Designing a nanobody against YafY

The target is YafY, a DNA-binding transcriptional regulator from an unclassified Breznakia, and the sequence used may be just one of its domains. Every structure and binding effect described here comes from computation, and none has been measured.

Target sequence: MRKDYRFFKLTRIPDIEMIDEYFVRDIPENIFERSDDFEMEMIQVTLLFDVSMRTRVFEKFEEEDIQIKEEGIYVYTEMPNNDLLDSYILSCGDKVKVITPDVVRTRIIEKAKKLLEKYNI

The binder is a 115-residue nanobody, numbered sequentially along its chain rather than by an antibody scheme.

Starting design: EVQLVESGGGLVQTGDSLRLSCAASGSITEINIMAWFRQAPGKQRELVARVDSDGRTGYADFAKVRFTISRDTAKQTVYLQMSSLRPEDTAVYYCAVIIDLKQYWGQGTQVTVSS

Structure prediction before any mutation:
């Protein structure tokens, strides 16, 4: 069973790369480069903090949004879905983990990968 | 303990201009984003324009040409200059800010544009 079934027969387009088979690639590249800075969307997040962060967590978040559990300190709150959130998460170093949502977790992972690439790792 | 005070709304005619103001006060450490939203009767609230702490701005398509957002950092105030107003601009306009990763809303100011 092939995991890499992404390759498919690419048929040469008769005149130009305006191939009717992969219409999906008509999306302009600037869509990928659009900053979400224009949108002011709040998103529900779940963060897991290391217990060493207790004082900082209680100083920043409302007590009703905080749950202390065996594995650490959970925070359930709304935060901006943009670089403000990402910068905050990254400022906590390895003392915080994004549990949900996946869109935020994925952004953090991608930024961490790019950071490692800058150090040739 | 953040308070937002909006002003500048009112009744105007098609083609008129209005300037909305929103002053933030209280225990404010850092205002990351200031924005204007609007909600017309029977419609969902929509972003009109925003400005961040670096002065970068963003506008909805309907606002790009006719509206200008600006901020006065010393007064912690955001403005929306609206020009060439049309009846479809009739809405309640809300100020919103993000301070320390939290969002705050004003009470709204009515803008009514008669034909």
């Amino acid at each position: 069973m092939r995991k890499d079934y992404r390759f498919f027969k690419l048929t040469r387009i008769p005149d130009i790369e305006m191939i009717d088979e992969y219409f999906v690639r008509d999306i302009p590249e600037n869509i990928f480069e659009r900053s979400d800075d224009f949108e002011m969307e709040m998103i529900q997040v779940t963060l897991l903090f290391d217990v060493s962060m207790r004082t900082r967590v209680f100083e920043k978040f409302e007590e009703e949004d905080i749950q202390i559990k065996e594995e650490g300190i959970y925070v359930y709150t709304e935060m901006p879905n943009n670089d403000l959130l990402d910068s905050y998460i990254l400022s906590c170093g390895d003392k915080v983990k994004v549990i949900t949502p996946d869109v935020v977790r994925t952004r953090i992972i991608e930024k961490a990968k790019k950071l490692l690439e800058k150090y040739n790792i | 303990e953040v308070q937002l005070v909006e002003s500048g709304g009112g009744l105007v005619q098609t083609g008129d201009s209005l300037r909305l103001s929103c002053a933030a006060s209280g225990s404010i450490t850092e205002i990351n984003i200031m924005a204007w939203f609007r909600q017309a009767p029977g419609k969902q609230r929509e972003l009109v324009a925003r400005v961040d702490s670096d002065g970068r701005t963003g506008y909805a398509d309907f606002a790009k040409v006719r509206f200008t957002i600006s901020r006065d950092t010393a007064k912690q105030t955001v403005y929306l200059q609206m020009s060439s107003l049309r009846p479809e601009d009739t809405a309640v306009y809300y100020c919103a800010v993000i301070i320390d990763l939290k969002q705050y809303w004003g009470q709204g100011t009515q803008v009514t544009v008669s034909s």

The site on the target includes Asp37, Phe38, Glu39, Lys60, Leu84, Leu85 and Tyr88 in helices, Met42, Met79 and Pro80 in strands, and Met40, Phe61 and Glu62 in loops. All substitutions are in the binder. Each round modifies the best design so far, called the incumbent, and is judged against it.

Problem 1. Does Asn32→Asp with Gly58→Arg sacrifice binding strength?

Solution. No, predicted strength improves, and both substitutions are kept. In CDR1, Asp32 rests against the target's Leu84 as asparagine did. In CDR2, Gly58 grazed the target's Phe38, whereas Arg58 grazes Glu39. The pose shifts, and the binder's Arg50 loses its packing and backbone hydrogen bond with the target's Asp37. Added positive charge may suit this acidic stretch, but neither substitution can be credited separately.

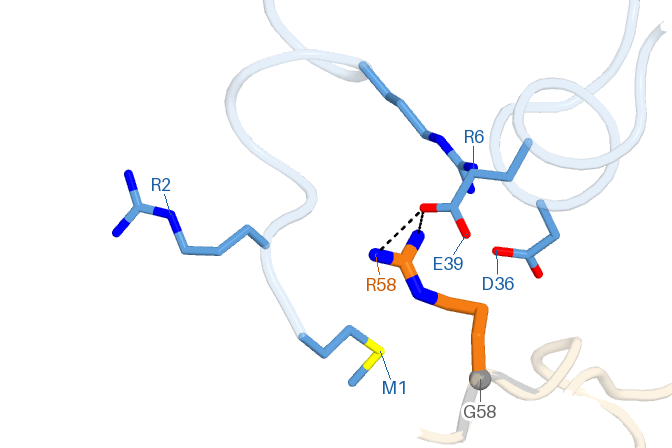
Gly58→Arg with target Asp36 and Glu39, showing the old residue in gray, the new one in orange and the target's residues in blue. Throughout, dashed lines are the polar contacts of just the one model drawn; the text goes by what most predictions agree on, which may be fewer bonds.

Problem 2. What happens to binding in the variant with Arg50→Lys and Asp100→Phe?

Solution. It likely drops sharply, so the incumbent stays. There, Arg50 in CDR2 forms a salt bridge with the target's Glu39, and Asp100 in CDR3 forms one with Lys60. The variant alters both partners and cannot be placed reliably on the target, leaving the cause open.

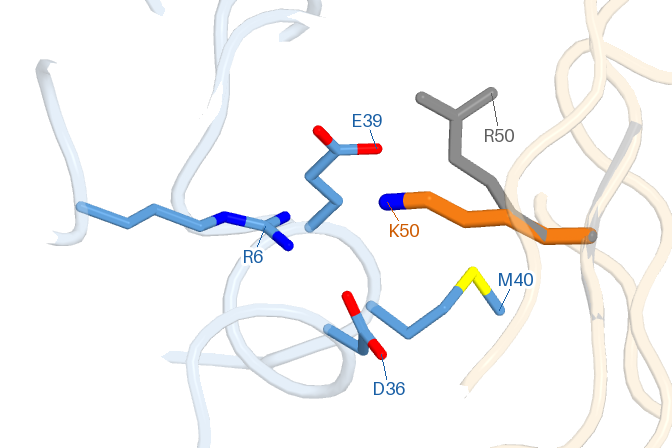
Arg50→Lys with target Asp36, Glu39 and Met40.

Problem 3. Does the Ala96→Phe variant lose or gain affinity relative to the incumbent?

Solution. It loses predicted affinity and is discarded. Ala96 in CDR3 only brushes the target's Met40, while phenylalanine presses against it and the binder moves. The binder's Leu47 and Ala60 gain contact with the target's Phe38, and Arg58 with Asp37. However, Ala35 leaves the target's Met40, Ile98 leaves Pro80, and Gln103 loses its hydrogen bond to the Met40 backbone. The ring probably crowds an already occupied space.

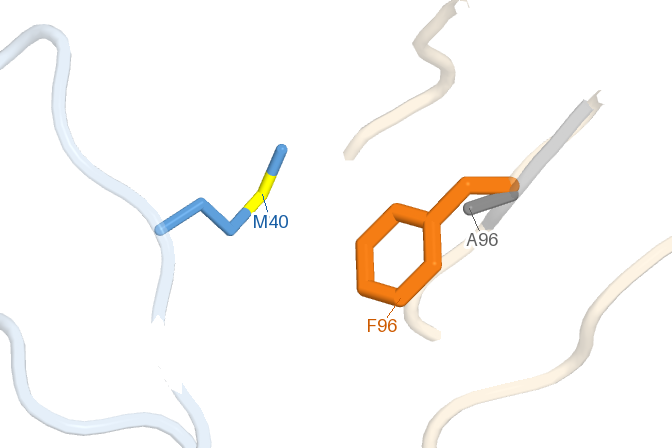
Ala96→Phe with target Met40.

Problem 4. Can you tell whether Arg56→Lys with Gln103→Met improves or worsens binding?

Solution. It improves modelled binding, and this variant becomes the incumbent. Position 56 in CDR2 has no lasting target contact with either residue. In CDR3, Gln103 lay against the target's Met42 and hydrogen-bonded to the Met40 backbone; Met103 gives up that bond but packs against both methionines. In the shifted pose, the binder's framework Leu47 also settles onto the target's Phe38, Glu39 and Met40. Better nonpolar packing is a plausible cause, though the substitutions are not separated.

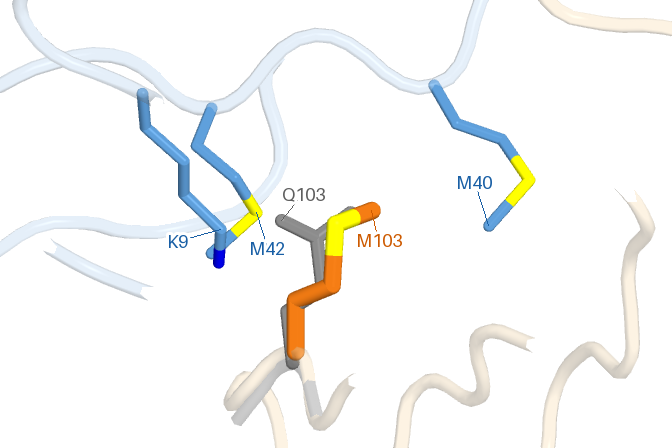
Gln103→Met with target Met40 and Met42.

Problem 5. Does the Arg50→Lys variant bind less well than the incumbent?

Solution. No, it is predicted to bind about as well, and Arg50 stays. Arginine now hydrogen-bonds to the backbone of the target's Asp37 and Phe38 and lies against Phe38 and Met40. With a shift in pose, lysine bonds to the backbone of Phe38 and Glu39 and still meets Met40. Either long, positively charged side chain seems able to serve here.

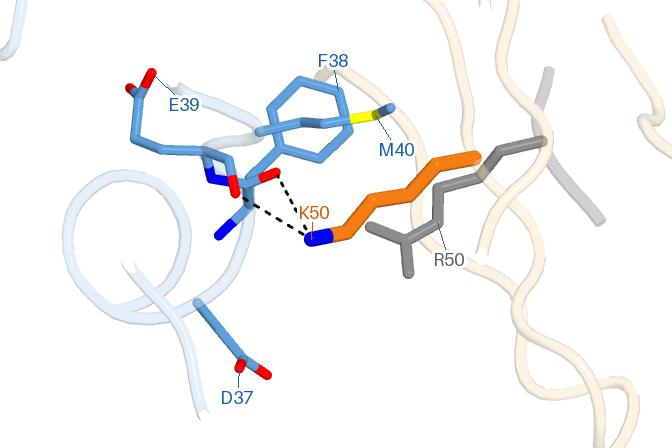
Arg50→Lys with target Asp37, Phe38, Glu39 and Met40.

Problem 6. In short, what is the expected effect of Asp100→Asn with Met103→Leu?

Solution. They are expected to diminish binding, and neither is kept. The pose moves, and Asn100 makes a hydrogen bond to the target's Lys60 in place of the salt bridge. Leu103 retains the target's Met42 but loses Met40. This round alone cannot say which change matters.

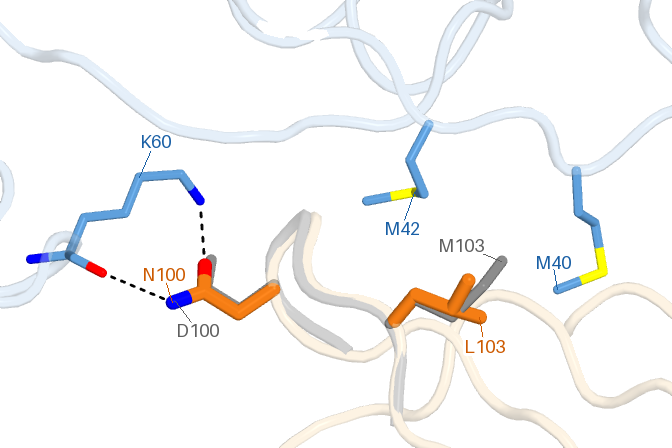
Met103→Leu and Asp100→Asn with target Met40, Met42 and Lys60.

Problem 7. Does Met103→Leu alone sacrifice binding strength?

Solution. Yes, predicted strength falls, so Met103 remains. Again the pose shifts and leucine touches the target's Met42 without Met40. Methionine's longer, unbranched chain probably spans the pair better. This substitution could account for the previous round's loss without any harm from Asn100.

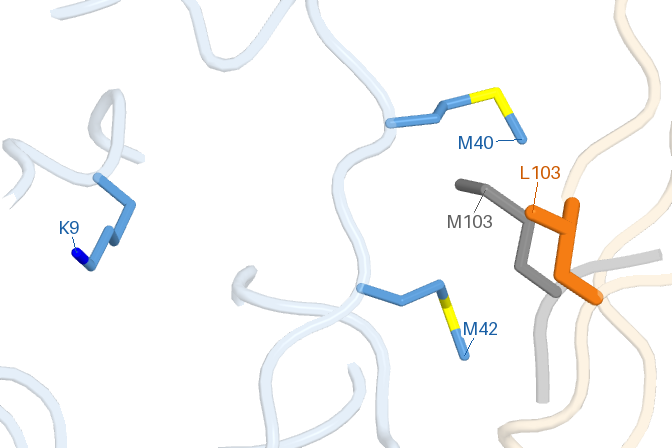
Met103→Leu with target Met40 and Met42.

Problem 8. What happens to binding in the Asp32→Glu variant?

Solution. It likely stays put, and Asp32 is retained. Both acids lean on the target's Leu84, despite a shift in pose. The extra methylene finds no new partner.

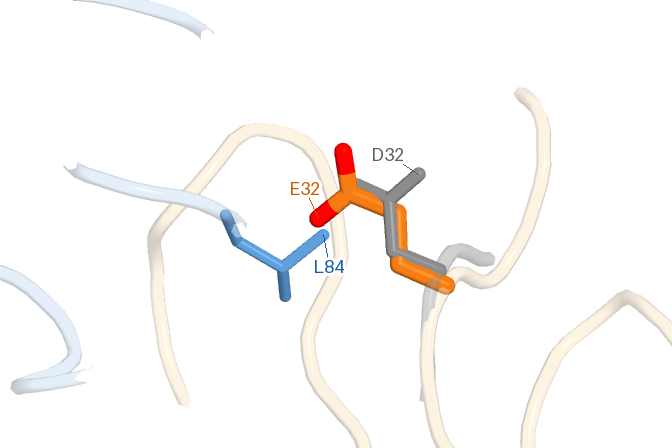
Asp32→Glu with target Leu84.

Problem 9. Does the variant with Tyr59→Val and Ile98→Trp lose or gain affinity?

Solution. It loses a great deal of predicted affinity and is set aside. Tyr59 in CDR2 only skims the target's Phe38, whereas Ile98 in CDR3 nestles among Met40, Pro80 and Leu84. No dependable pose emerges for the variant. Tryptophan may be too bulky for that space, although valine could contribute too.

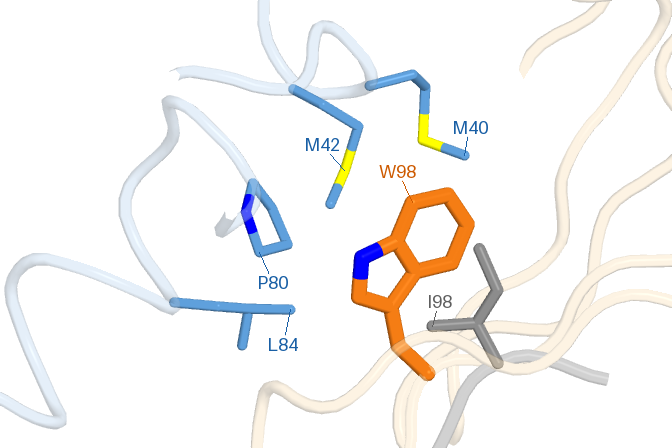
Ile98→Trp with target Met40, Met42, Pro80 and Leu84.

Problem 10. Can you tell whether Tyr59→His improves or worsens binding?

Solution. Neither; the prediction looks neutral, and the incumbent stands. The pose adjusts, but histidine skims the target's Phe38 just as tyrosine does. So light a contact probably contributes little with either ring.

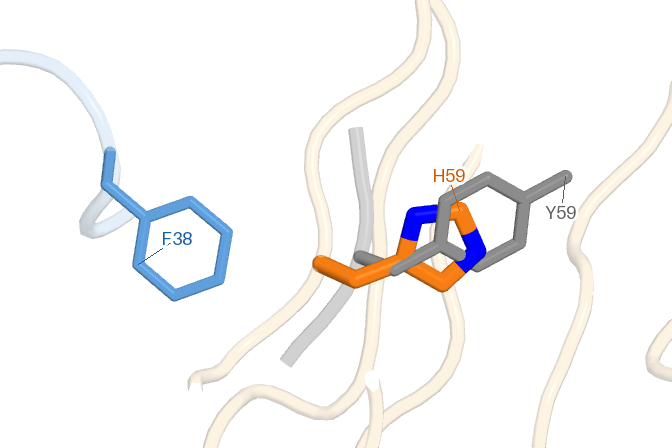
Tyr59→His with target Phe38.

Problem 11. Does the variant with Arg50→Ser and Asp100→Thr bind less well than the incumbent?

Solution. Yes, it is predicted to bind far less well and is dropped. Ser50 makes no sustained contact, forfeiting arginine's backbone hydrogen bonds and its packing on the target's Phe38 and Met40. Thr100 hardly reaches the target's Lys60. As the pose shifts, the binder's Leu47 loses the target's Glu39, and Ala60 loses Phe38. Serine looks too short for the job lysine could do, but the paired change prevents a firm attribution.

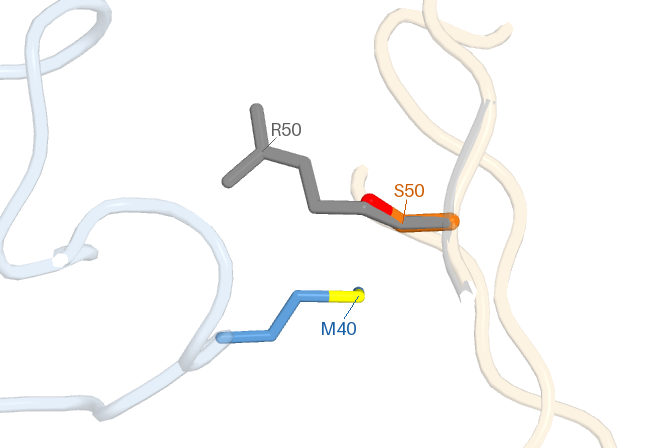
Arg50→Ser with target Met40.

Problem 12. Briefly, what is the expected effect of Arg50→Thr with Arg58→Ile?

Solution. They are expected to diminish binding greatly, so both arginines stay. In the incumbent, each hydrogen-bonds to the backbone of the target's Asp37 and lies against Phe38. The variant has no trustworthy placement. Short, uncharged replacements probably lack the reach and charge to hold this acidic helix, though their separate effects are unknown.

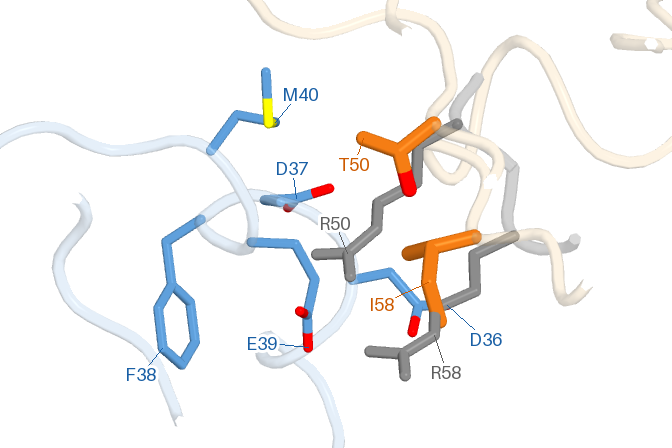
Arg58→Ile and Arg50→Thr with target Asp37, Phe38, Glu39 and Met40.

Problem 13. Does Tyr59→Ser with Ile98→Met sacrifice binding strength?

Solution. No, predicted strength is roughly preserved, and the incumbent is unchanged. Ser59 still brushes the target's Phe38, and Met98 keeps isoleucine's contacts with Met40, Pro80 and Leu84. The pose shifts, and the binder's Ile33 slips off the target's Leu84. This tolerance suggests, without proving, that tryptophan's bulk was the trouble in round 9.

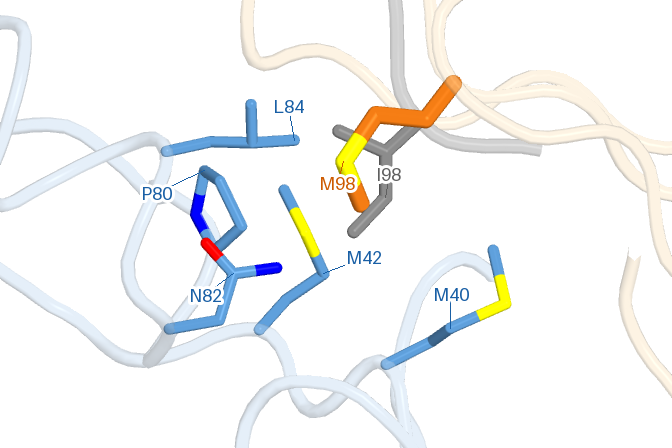
Ile98→Met with target Met40, Pro80 and Leu84.

Problem 14. What happens to binding in the variant with Ile33→Leu and Lys102→Leu?

Solution. It likely falls steeply, and both substitutions are rejected. Ile33 in CDR1 sits against the target's Met40 and Leu84, while Lys102 in CDR3 forms a salt bridge with Glu62. One substitution changes side-chain branching and the other removes a charge. With the variant's pose uncertain, contacts cannot show which is responsible.

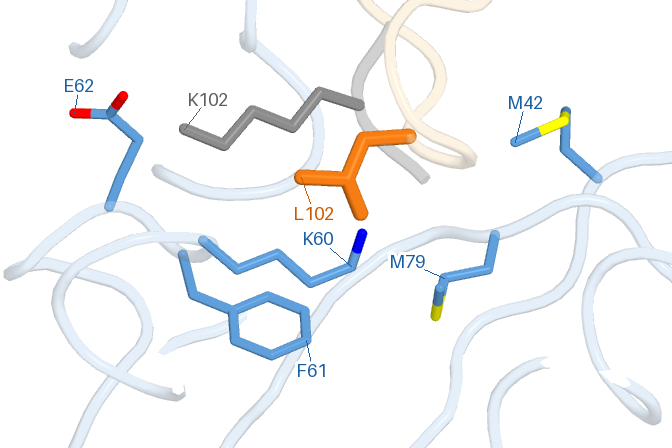
Lys102→Leu with target Lys60, Phe61 and Glu62.

Problem 15. Does the variant with Ile33→Tyr and Leu101→Pro lose or gain affinity?

Solution. Its predicted affinity drops heavily, so the incumbent holds. Leu101 in CDR3 fits against the target's Met79, Pro80, Leu84 and Tyr88, but the variant finds no convincing pose. Proline may remove that packing and distort the loop, while tyrosine may crowd Ile33's place beside the target's Met40 and Leu84. Either or both could be at fault.

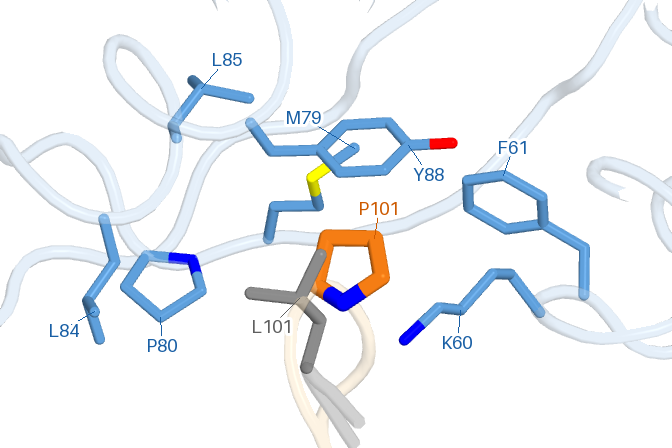
Leu101→Pro with target Met79, Pro80, Leu84 and Tyr88.

Problem 16. Can you tell whether Asp100→Phe alone improves or worsens binding?

Solution. It improves predicted binding and is kept. Aspartate's salt bridge with the target's Lys60 gives way to a ring packed against Lys60, Phe61 and Tyr88. In the shifted pose, the binder's Leu101 also reaches the target's Leu85, while Lys102 loses its salt bridge with Glu62. Covering nonpolar surface apparently outweighs these charge pairs. Neither substitution from round 2 hurts when tried alone, so that collapse may reflect their combination or the earlier sequence background.

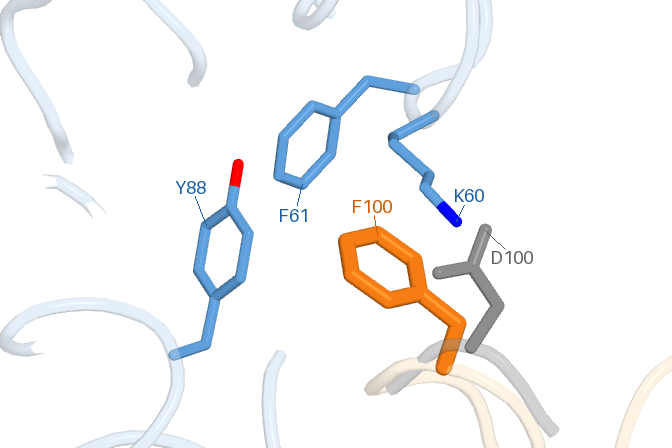
Asp100→Phe with target Lys60, Phe61 and Tyr88.

This variant is the best overall, with a confidently modelled interface and far better predicted binding than the start. It carries Asn32→Asp, Arg56→Lys, Gly58→Arg, Asp100→Phe and Gln103→Met.

Final design: EVQLVESGGGLVQTGDSLRLSCAASGSITEIDIMAWFRQAPGKQRELVARVDSDGKTRYADFAKVRFTISRDTAKQTVYLQMSSLRPEDTAVYYCAVIIFLKMYWGQGTQVTVSS

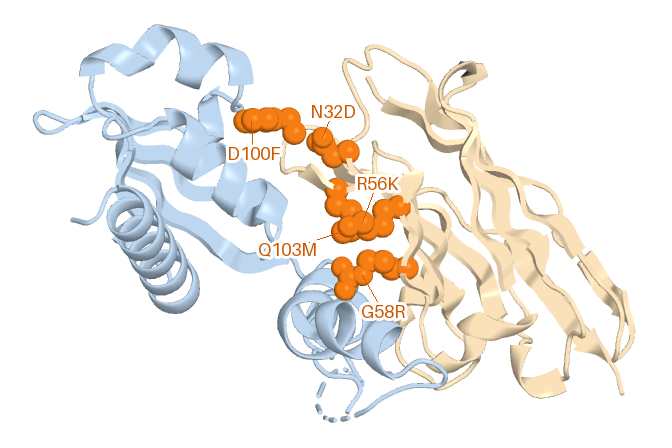
The final complex, with the target in pale blue, the binder in pale orange and side chains that differ from the start as orange spheres.

The predictions favor nonpolar coverage of the target's hydrophobic surface. The binder's Ile33, Ala35, Phe37, Leu47, Ile98 and Met103 gather around the target's Met40, with methionine preferred over leucine at 103, probably because it spans Met40 and Met42. Binder position 98 accepts a medium-sized nonpolar side chain, Leu101 covers the patch from the target's Met79 and Pro80 to Tyr88, and position 100 favors phenylalanine beside the target's Phe61 and Tyr88.

At the acidic helix, the predictions favor long, positive side chains. The binder's Arg50 and Arg58 both end up against the target's Phe38 and salt-bridged to Asp37, and lysine is tolerated at 50. Binder positions 32 and 59 show some latitude.

The changes to avoid are phenylalanine at binder position 96 and leucine at 103. Short residues at 50, isoleucine at 58, tryptophan at 98, proline at 101, leucine at 102 and the replacements tried for Ile33 also look risky, although the evidence against them comes only from paired substitutions.